The target was nitrogen regulatory protein P-II from Blautia, a member of a family of signalling proteins that help control nitrogen metabolism. Its site consisted of two helices and an adjoining loop, with small and aliphatic side chains bordered by charged ones.

Target sequence: MKEIIAIIRPSMVEDTKKALEAVGLPAFTGRKVVGRGKAAVNITQSNLTMVKSDMVPKRMFIIAVKDEDVDKVIHAVTLVNSTGMPGDGRIFVLPITDTYRISAGRKL

The starting design was an 86-residue minibinder: DNKEKLDKFAESADVLLLILNKYMKSGNYKIVVKVLARFMRQYFPSLPEEKKKEIIKKFVKKGKFDEEAIRKALLDLFLEDLKQQQ

Here is the predicted structure of the unmutated complex.
């Protein structure tokens, strides 16, 4: 098993969900985060003023998959999120030592 | 090496076609056009934007999804691009 952590643009959340559904891997945990890129970016605030910030809102997807499905997830996330511009995001792949199903009350 | 490039292309194309197959059937063309455009940019960066748009329109405009025709068209483009590199 591998843990995939994908950090993507907030605007791409719905399309990323759709891509994961299409490849049969719809399960994930998501949360709001902030990220610092190499350069400050302009963001629009509710007061309609553009400001430079080095902290940018992002969304984190946490996806646990079998080793054989890792490439499928990477391709699905990349196809949706890769614009070729800075800020497209990042994917980390980490090994999972053990997993447990709470509903079964045992190690998987 | 060309085998590694072909393998990565084929893996990405398989995922692309899974996305297309699901969302062409349900009429969700927004994600279909988006992922096609990004696939074309990733694997055919030297192709003019107007040609990319033309190819995408052909894949979506017919009103029915022909997975094998799209796969063949993309593979033919990829193999031609490899010939131009070497």
């Amino acid at each position: 098993m591998k843990e995939i952590i994908a950090i993507i643009r907030p605007s791409m959340v719905e399309d990323t969900k759709k891509a994961l559904e299409a490849v049969g891997l719809p399960a994930f945990t998501g949360r709001k985060v902030v990220g610092r890129g190499k350069a400050a970016v302009n963001i629009t605030q509710s007061n309609l003023t553009m400001v430079k910030s080095d902290m940018v809102p992002k969304r984190m997807f946490i996806i646990a998959v079998k080793d054989e499905d890792v490439d499928k997830v990477i391709h699905a996330v990349t196809l949706v999120n890769s614009t070729g511009m800075p800020g497209d995001g990042r994917i980390f792949v980490l090994p999972i030592t053990d997993t447990y199903r709470i509903s079964a009350g045992r190690k998987l | 090496d060309n085998k590694e490039k072909l393998d990565k292309f084929a893996e990405s194309a398989d995922v692309l076609l899974l996305i297309l197959n699901k969302y062409m059937k349900s009429g969700n063309y927004k994600i279909v056009v988006k992922v096609l455009a990004r696939f074309m940019r990733q694997y055919f960066p030297s192709l003019p934007e107007e040609k990319k748009k033309e190819i995408i329109k052909k894949f979506v405009k017919k009103g029915k999804f022909d997975e094998e025709a799209i796969r063949k068209a993309l593979l033919d483009l990829f193999l031609e691009d490899l010939k131009q590199q070497q």

Every structure and effect described here was computed by a predictive model, not measured.

The binder's first helix set Val15, Leu18 and Ile19 against the target helices, flanked by Glu11 and Ser12 at one end and Lys22 and Tyr23 at the other. Its second helix supplied Ile31, Lys34, Val35 and Phe39, while Arg38 and Arg41 reached the target's loop. Each candidate was made from the best design so far, the incumbent, and compared with it.

The first candidate was K8T/Y23F/S26A. Binder Tyr23 had hydrogen-bonded to target Glu21 and the backbone of target Lys18, whereas Lys8 only grazed target His75 and Ser26 had no steady partner. There was reason to expect that these substitutions made binding much weaker. Phe23 lay against target Asp15 and Lys18 without the hydrogen bonds, and the first helix lost some contacts and gained others. No one substitution could be blamed.

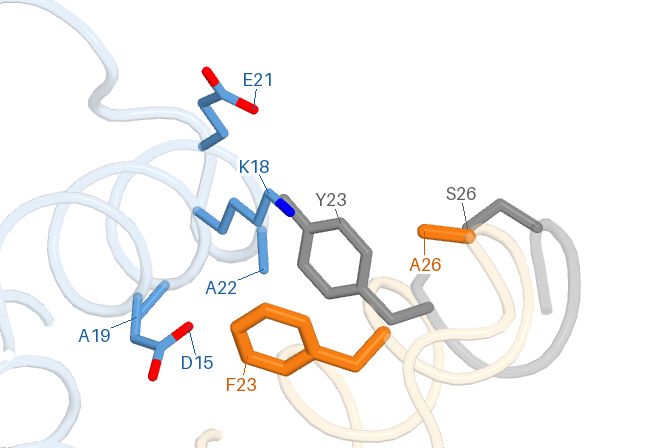
Y23F and S26A are shown near target Asp15, Lys18 and Glu21, with old side chains in gray, new ones in orange and target residues in blue. Here and below, any dashes link polar atoms that lie close in one sampled model; some don't hold up in repeat predictions, and the text doesn't count them.

S12A/I31S/K34R altered Ser12, which rested on target His75, Ile31, which met target Asp15 and Lys18, and Lys34, which formed a salt bridge with that aspartate. The predicted interaction was undermined. Ala12 kept its contact, and Arg34 kept the bridge while bonding to the backbone of target Val80. Ser31, however, scarcely reached the target, so lost packing there was a plausible cause.

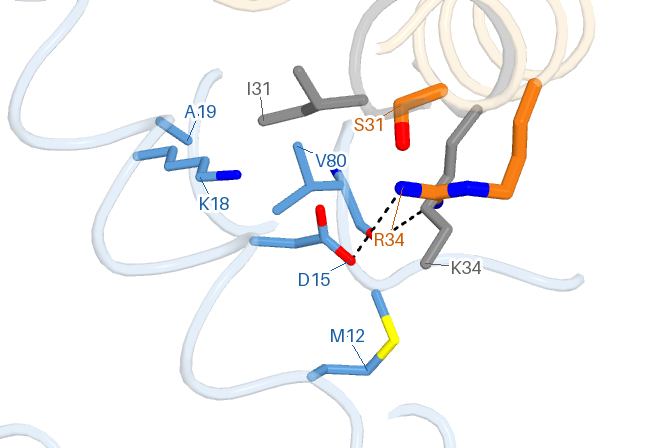
K34R and I31S are shown beside target Asp15, Lys18 and Val80.

K8L/E11D/Y23I/R38N revisited binder Lys8 and Tyr23. It also replaced Glu11, hydrogen-bonded to target His75, and Arg38, bonded to the backbone of target Val80. The variant's computed affinity decreased sharply. Asn38 found backbone partners in target Leu79, Val80 and Ser82, but Asp11 and Ile23 offered packing alone, which suggested that the cost arose on the first helix.

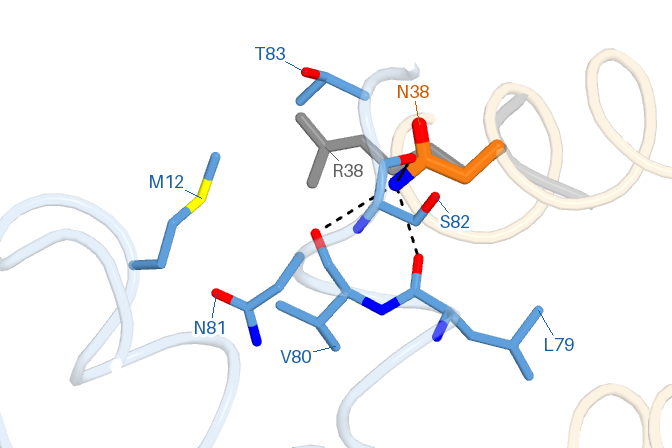
R38N is shown with target Leu79, Val80 and Ser82.

In V15Q/L16V/R38S/F39I, binder Arg38 changed along with Val15, which sat among target Lys72, His75, Ala76 and Leu79. Phe39 had leaned on that same leucine, and Leu16 had brushed it. Set against the incumbent, the variant's modelled binding was far inferior. It could not be placed reliably on the target, perhaps because a polar glutamine was ill suited to the enclosed position of the valine.

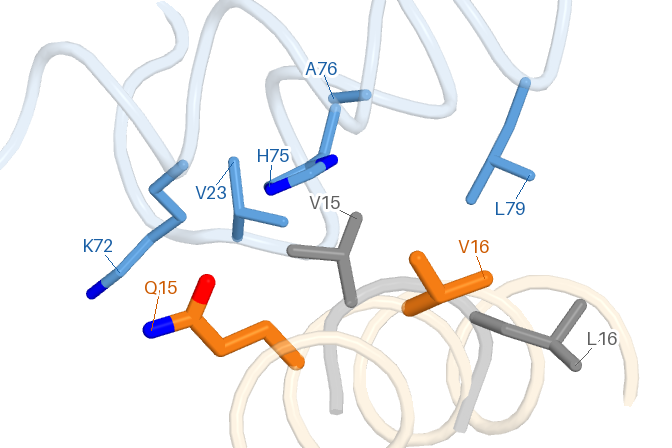
V15Q and L16V are laid onto the earlier design's pose near target Lys72, His75, Ala76 and Leu79.

E11S/L18M/N28K/I31S changed binder Glu11 and Ile31 together with Leu18, which touched target Val23, and the loop residue Asn28, at the fringe of target Lys18. The effect was to lower predicted affinity greatly. Met18 preserved the leucine's contact, but Ser31 had no lasting partner and Lys28 brought a positive charge close to the target lysine. Repulsion and lost packing may both have contributed.

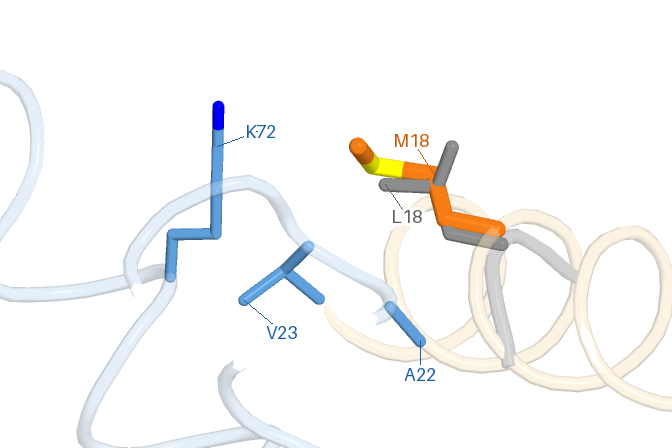
L18M is shown near target Ala22, Val23 and Lys72.

V15Y/L18R/F39L replaced nonpolar binder residues that met target Ala76, Val23 and Leu79, respectively. In the prediction it behaved as a severely compromised binder. No dependable arrangement emerged, and one reasonable inference was that a tyrosine ring needed more room than the valine's niche afforded.

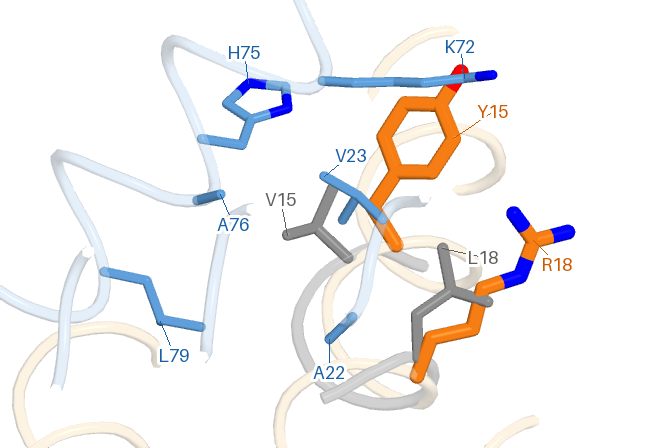
V15Y and L18R are shown with target Val23, Lys72, His75 and Ala76.

Y23F/N28K/K34R involved binder Tyr23 and Asn28, both near target Lys18, and Lys34, the partner of target Asp15. Weaker binding was to be expected from this combination. Phe23 packed against both of those target residues, but Lys28 again faced a like charge, and Arg34 exchanged the salt bridge for a bond to the backbone of target Val80. Binder Glu11 also left target His75, so the loss may have had several sources.

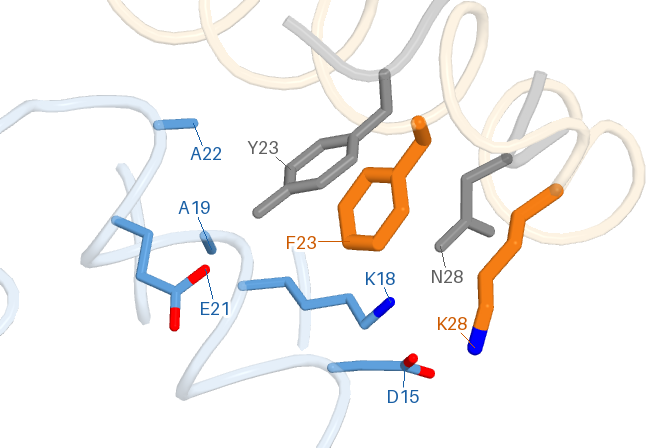
Y23F and N28K are shown beside target Asp15, Lys18 and Glu21.

V15Y/I19F/K34H/R38Y put rings in place of the binder's enclosed Val15, its polar anchors Lys34 and Arg38, and Ile19, which covered target Ala19 and Ala22. Owing to these substitutions, the modelled interaction was badly undermined. The complex had no trustworthy geometry, and crowding where the helices met closely was a possible explanation.

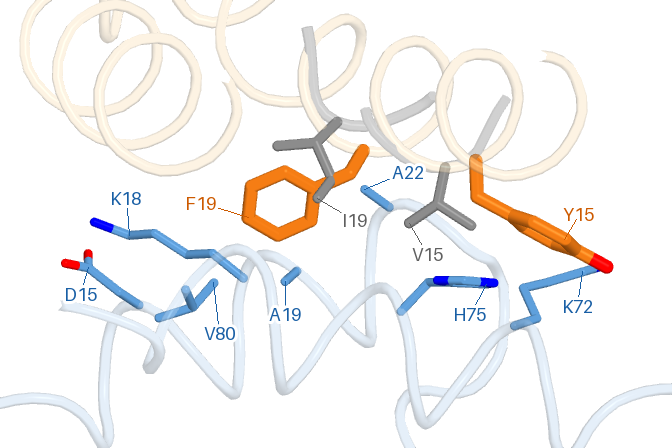
V15Y and I19F are laid onto the earlier design's pose near target Ala19, Ala22, Lys72 and His75.

L18M/I19A/R38N/K51E changed binder Leu18 on target Val23, Ile19 on the target alanines, Arg38 on target Val80, and Lys51, which had no steady contact from its place in the third helix. Predicted affinity fell steeply, and the binder's position became uncertain. Cutting isoleucine down to alanine may have left too little nonpolar surface at the centre of the interface.

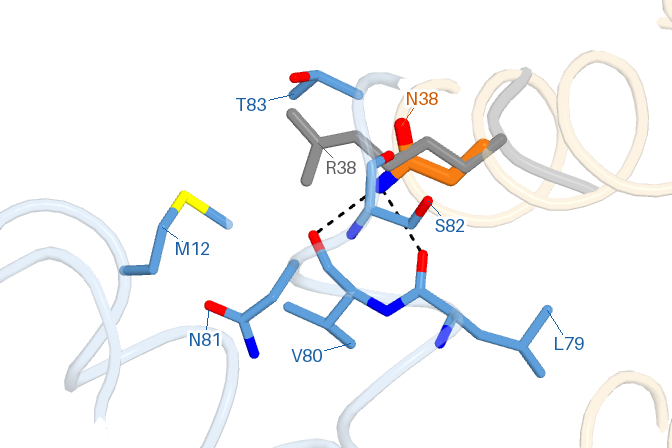
R38N is shown near target Leu79, Val80, Asn81 and Ser82.

L18A/Y23F/I31S/K52I trimmed binder Leu18, beside target Val23, and Tyr23 and Ile31, both beside target Lys18. Binder Lys52 had made no regular contact. Compared with the incumbent, computed binding was far poorer. Ala18 met target Ala22, Phe23 extended its packing to target Val80 and Ser31 bonded to target Asp15, but Glu11 lost its hold on target His75. The new contacts apparently did not repay what was surrendered.

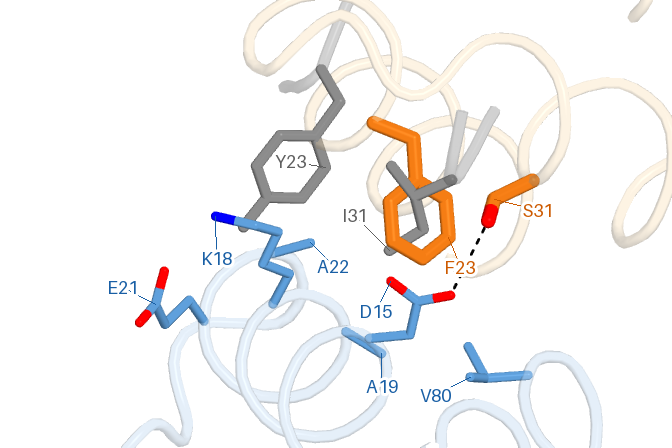
Y23F and I31S are shown with target Asp15, Lys18 and Val80.

L18E/V35F/F39M/Q42M placed a charge opposite target Val23 and rebuilt the surroundings of target Leu79, which binder Val35 and Phe39 pressed against and Gln42 skimmed. These substitutions lowered expected affinity by a wide margin. With no reliable structure, contacts could not explain the result, although phenylalanine may have been too bulky for position 35.

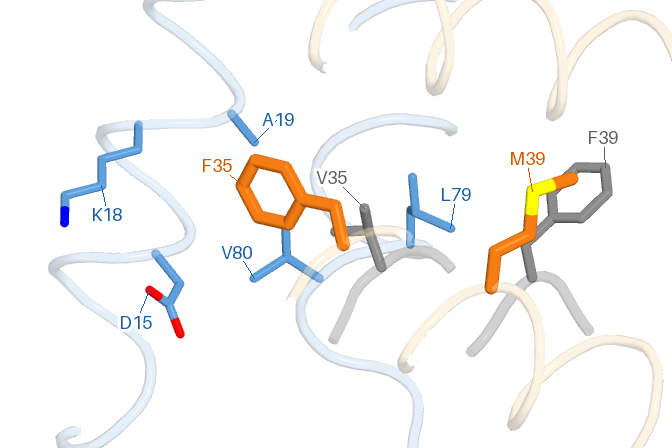
V35F and F39M are shown near target Ala19, Leu79 and Val80.

I19L/K34R/R38N altered binder Ile19 on target Ala19 and Ala22, Lys34 on target Asp15, and Arg38 on target Val80 and Ser82. The variant was predicted to behave as an improved binder, and it became the incumbent with all three substitutions. Leu19 now spanned both target helices, touching Ala19, Ala76 and Leu79. Arg34 lay against target Met12, Asn38 bonded to the backbone of target Leu79 and Ser82, and binder Lys22 gained a salt bridge with target Glu21. Leucine branches farther from the backbone than isoleucine and may have fitted this surface better. K34R and R38N had each appeared in losing candidates, but that did not isolate I19L as the cause.

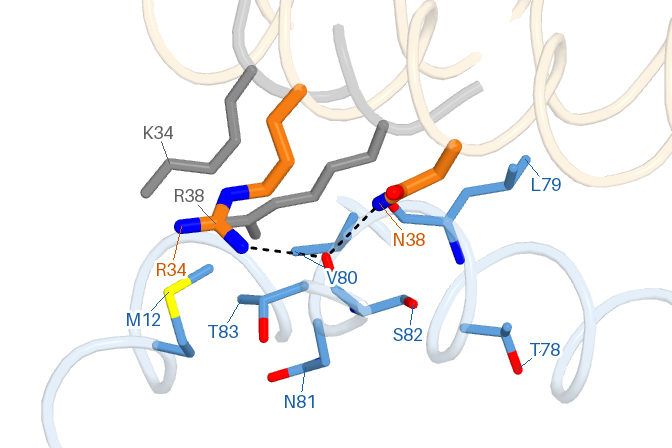
R38N and K34R are shown with target Met12, Leu79, Val80 and Ser82.

V15Q/K22D/R34Q was built on this new incumbent, in which Val15 met target Lys72, His75 and Ala76, Lys22 paired with target Glu21, and Arg34 touched target Met12. There were grounds to expect much weaker binding. No settled placement was found. Aspartate at position 22 would probably have repelled the target glutamate, and glutamine again put a polar group in the valine's niche.

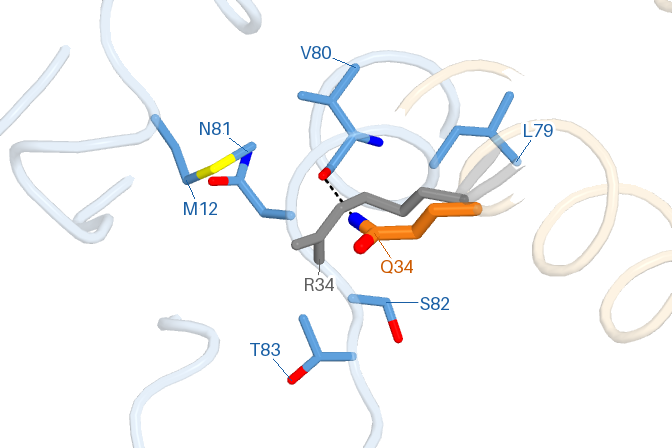
R34Q is shown beside target Met12, Val80 and Ser82.

E11R/V15I/K22Y/N38L reversed the charge of binder Glu11 near target Asp71, enlarged Val15, and replaced the salt-bridging Lys22 and backbone-bonding Asn38. As a result, the computed interaction was greatly weakened, and the geometry was left in doubt. Tyrosine could not form the salt bridge, nor could a leucine side chain supply the amide's hydrogen bonds, so either loss might have mattered.

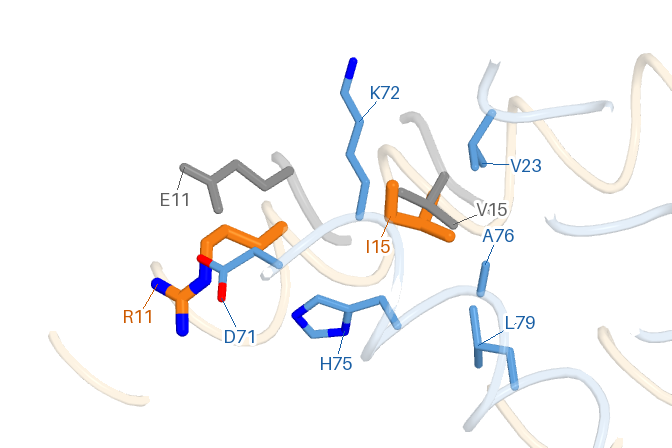
V15I and E11R are shown near target Asp71, Lys72, His75 and Ala76.

E11Y/S12N/K22W/Y23D changed both ends of the first helix's contact face. Glu11 and Ser12 lay by target Asp71 and His75, Lys22 paired with target Glu21, and Tyr23 met target Asp15, Lys18 and Val80. Modelled affinity decreased drastically, with no credible docking. Losing the salt bridge and placing an aspartate near target Asp15 were both plausible liabilities.

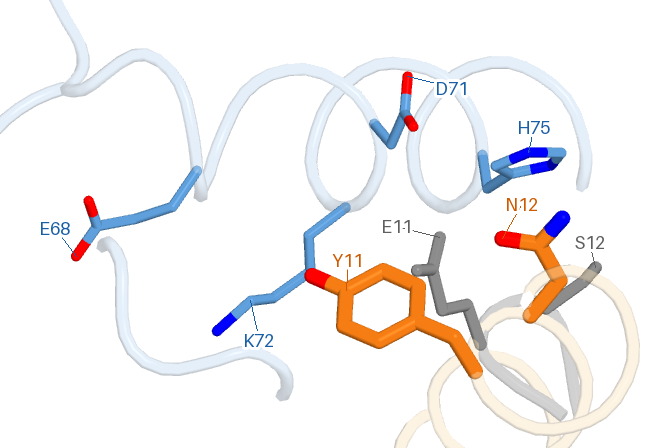
E11Y and S12N are shown with target Glu68, Asp71, Lys72 and His75.

I31D/R34K/F39Y/Y43K was confined to the second helix, where Ile31, Arg34 and Phe39 touched target Asp15, Met12 and Leu79, respectively, and Tyr43 just reached target His75. Against the incumbent, its predicted binding was much inferior. Lys34 bridged to target Asp15, Asp31 bridged to target Lys18, Tyr39 kept its packing, and Lys43 had no steady partner. Yet Asp31 also sat near the like charge of target Asp15, and binder Lys22 lost its own bridge. Those costs seemed to outweigh the new ion pairs.

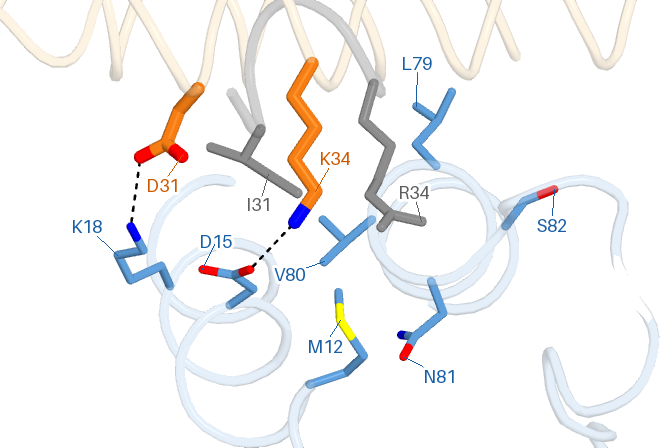
R34K and I31D are shown beside target Met12, Asp15 and Lys18.

V15L/K22N/N38I changed binder Val15, set among target Lys72, His75 and Ala76, along with Lys22, paired with target Glu21, and Asn38, bonded to the backbone of target Leu79 and Ser82. Together the substitutions greatly lowered predicted affinity, and the binder found no convincing seat on the target. Even leucine may have been too large for position 15, although the lost charge at 22 or the lost amide at 38 could equally have been responsible.

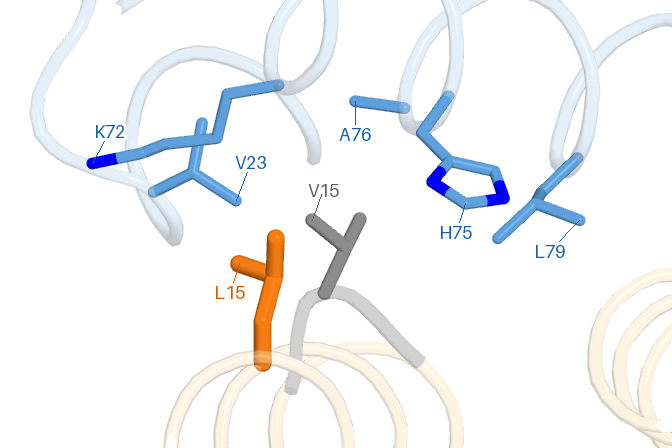
V15L is shown with target Val23, Lys72, His75, Ala76 and Leu79.

E11L/S12A/L18K/Y23F replaced binder Glu11 near target Asp71, Ser12 on target His75, Leu18 on target Val23, and Tyr23, then bonded to the backbone of target Asp15. In the prediction the variant behaved as an improved binder, and all four substitutions passed into the new incumbent. Leu11 packed against target Asp71 and Lys72, Ala12 stayed on the histidine, and Phe23 lay against target Asp15, Lys18 and Val80. The binder's own Lys18 made only glancing contact. Replacing a charge repulsion with packing at position 11 was an attractive explanation, though it was not tested alone. The tyrosine hydroxyl was evidently dispensable in this setting.

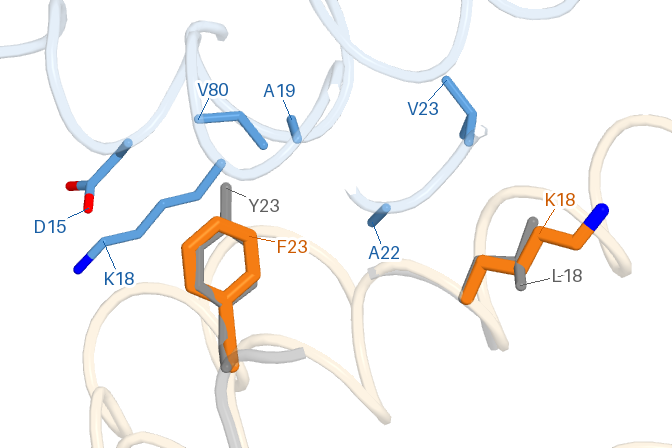
Y23F and L18K are shown near target Asp15, Lys18, Ala22, Val23 and Val80.

N28E/I31Y/N38Y altered binder Asn28, by then hydrogen-bonded to target Asp15, Ile31, which rested on the same aspartate, and Asn38, which held the backbone of target Leu79 and Ser82. There was reason to expect far weaker binding, and the arrangement of the complex could not be trusted. Glutamate may have been repelled by the target aspartate, and the two tyrosines may have crowded the second helix's contact face.

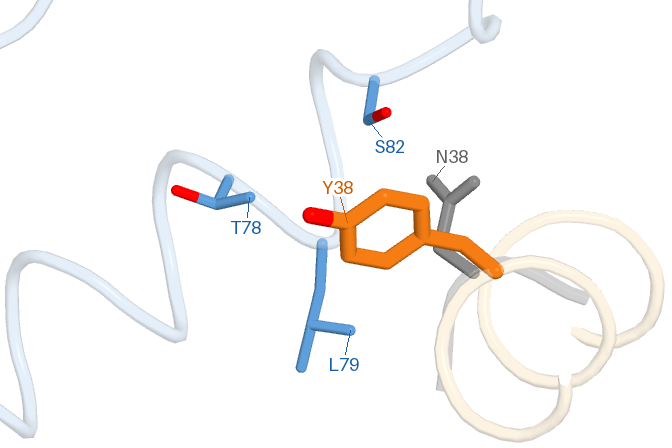
N38Y is shown beside target Thr78, Leu79 and Ser82.

The best design overall therefore carried E11L/S12A/L18K/I19L/Y23F/K34R/R38N. Its predicted binding was far better than that of the starting design, and its interface was modelled with confidence.

Final sequence: DNKEKLDKFALAADVLLKLLNKFMKSGNYKIVVRVLANFMRQYFPSLPEEKKKEIIKKFVKKGKFDEEAIRKALLDLFLEDLKQQQ

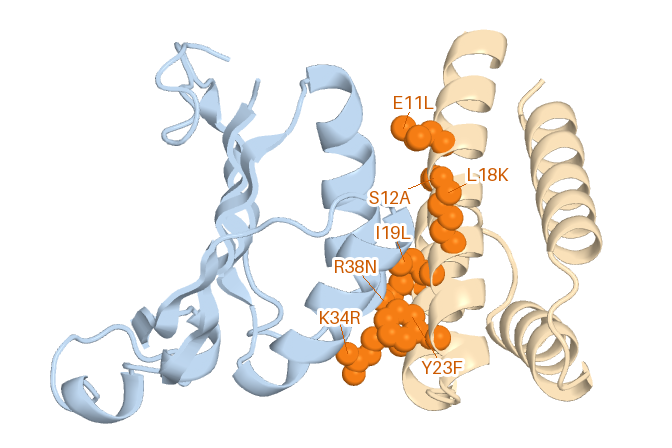
The whole final complex is shown with the target in pale blue, the binder in pale orange and the side chains that differ from the start as orange spheres.

The predictions favored a closely fitted aliphatic centre, although no substitution was tested alone and each preference remained an inference. Binder Val15 sat among target Val23, Lys72, His75 and Ala76, and every candidate that made it larger or more polar fared much worse. Binder Leu19 joined the two target helices through Ala19, Ala76 and Leu79, whereas alanine and phenylalanine there appeared only in losing candidates. Binder Val35 and Phe39 completed the cover of target Leu79. Around this centre, the favored binder residues were leucine at 11 against target Asp71 and Lys72, a small residue at 12 against target His75, an aromatic ring at 23 against target Lys18 and Val80, and isoleucine at 31 against target Asp15. Binder position 18 tolerated a lysine that made little contact.

At the rim, the predictions favored a few well-placed polar groups on the binder: Lys22 paired with target Glu21, Asn28 bonded to target Asp15, Arg34 bonded to the backbone of target Val80, and Asn38 bonded to the backbone of target Leu79 and Ser82. They disfavored added bulk at binder positions 15, 19 and 35, loss of the positive charge at 22, a charge of either sign at 28, polar replacements at 31, and aliphatic or aromatic side chains at 38.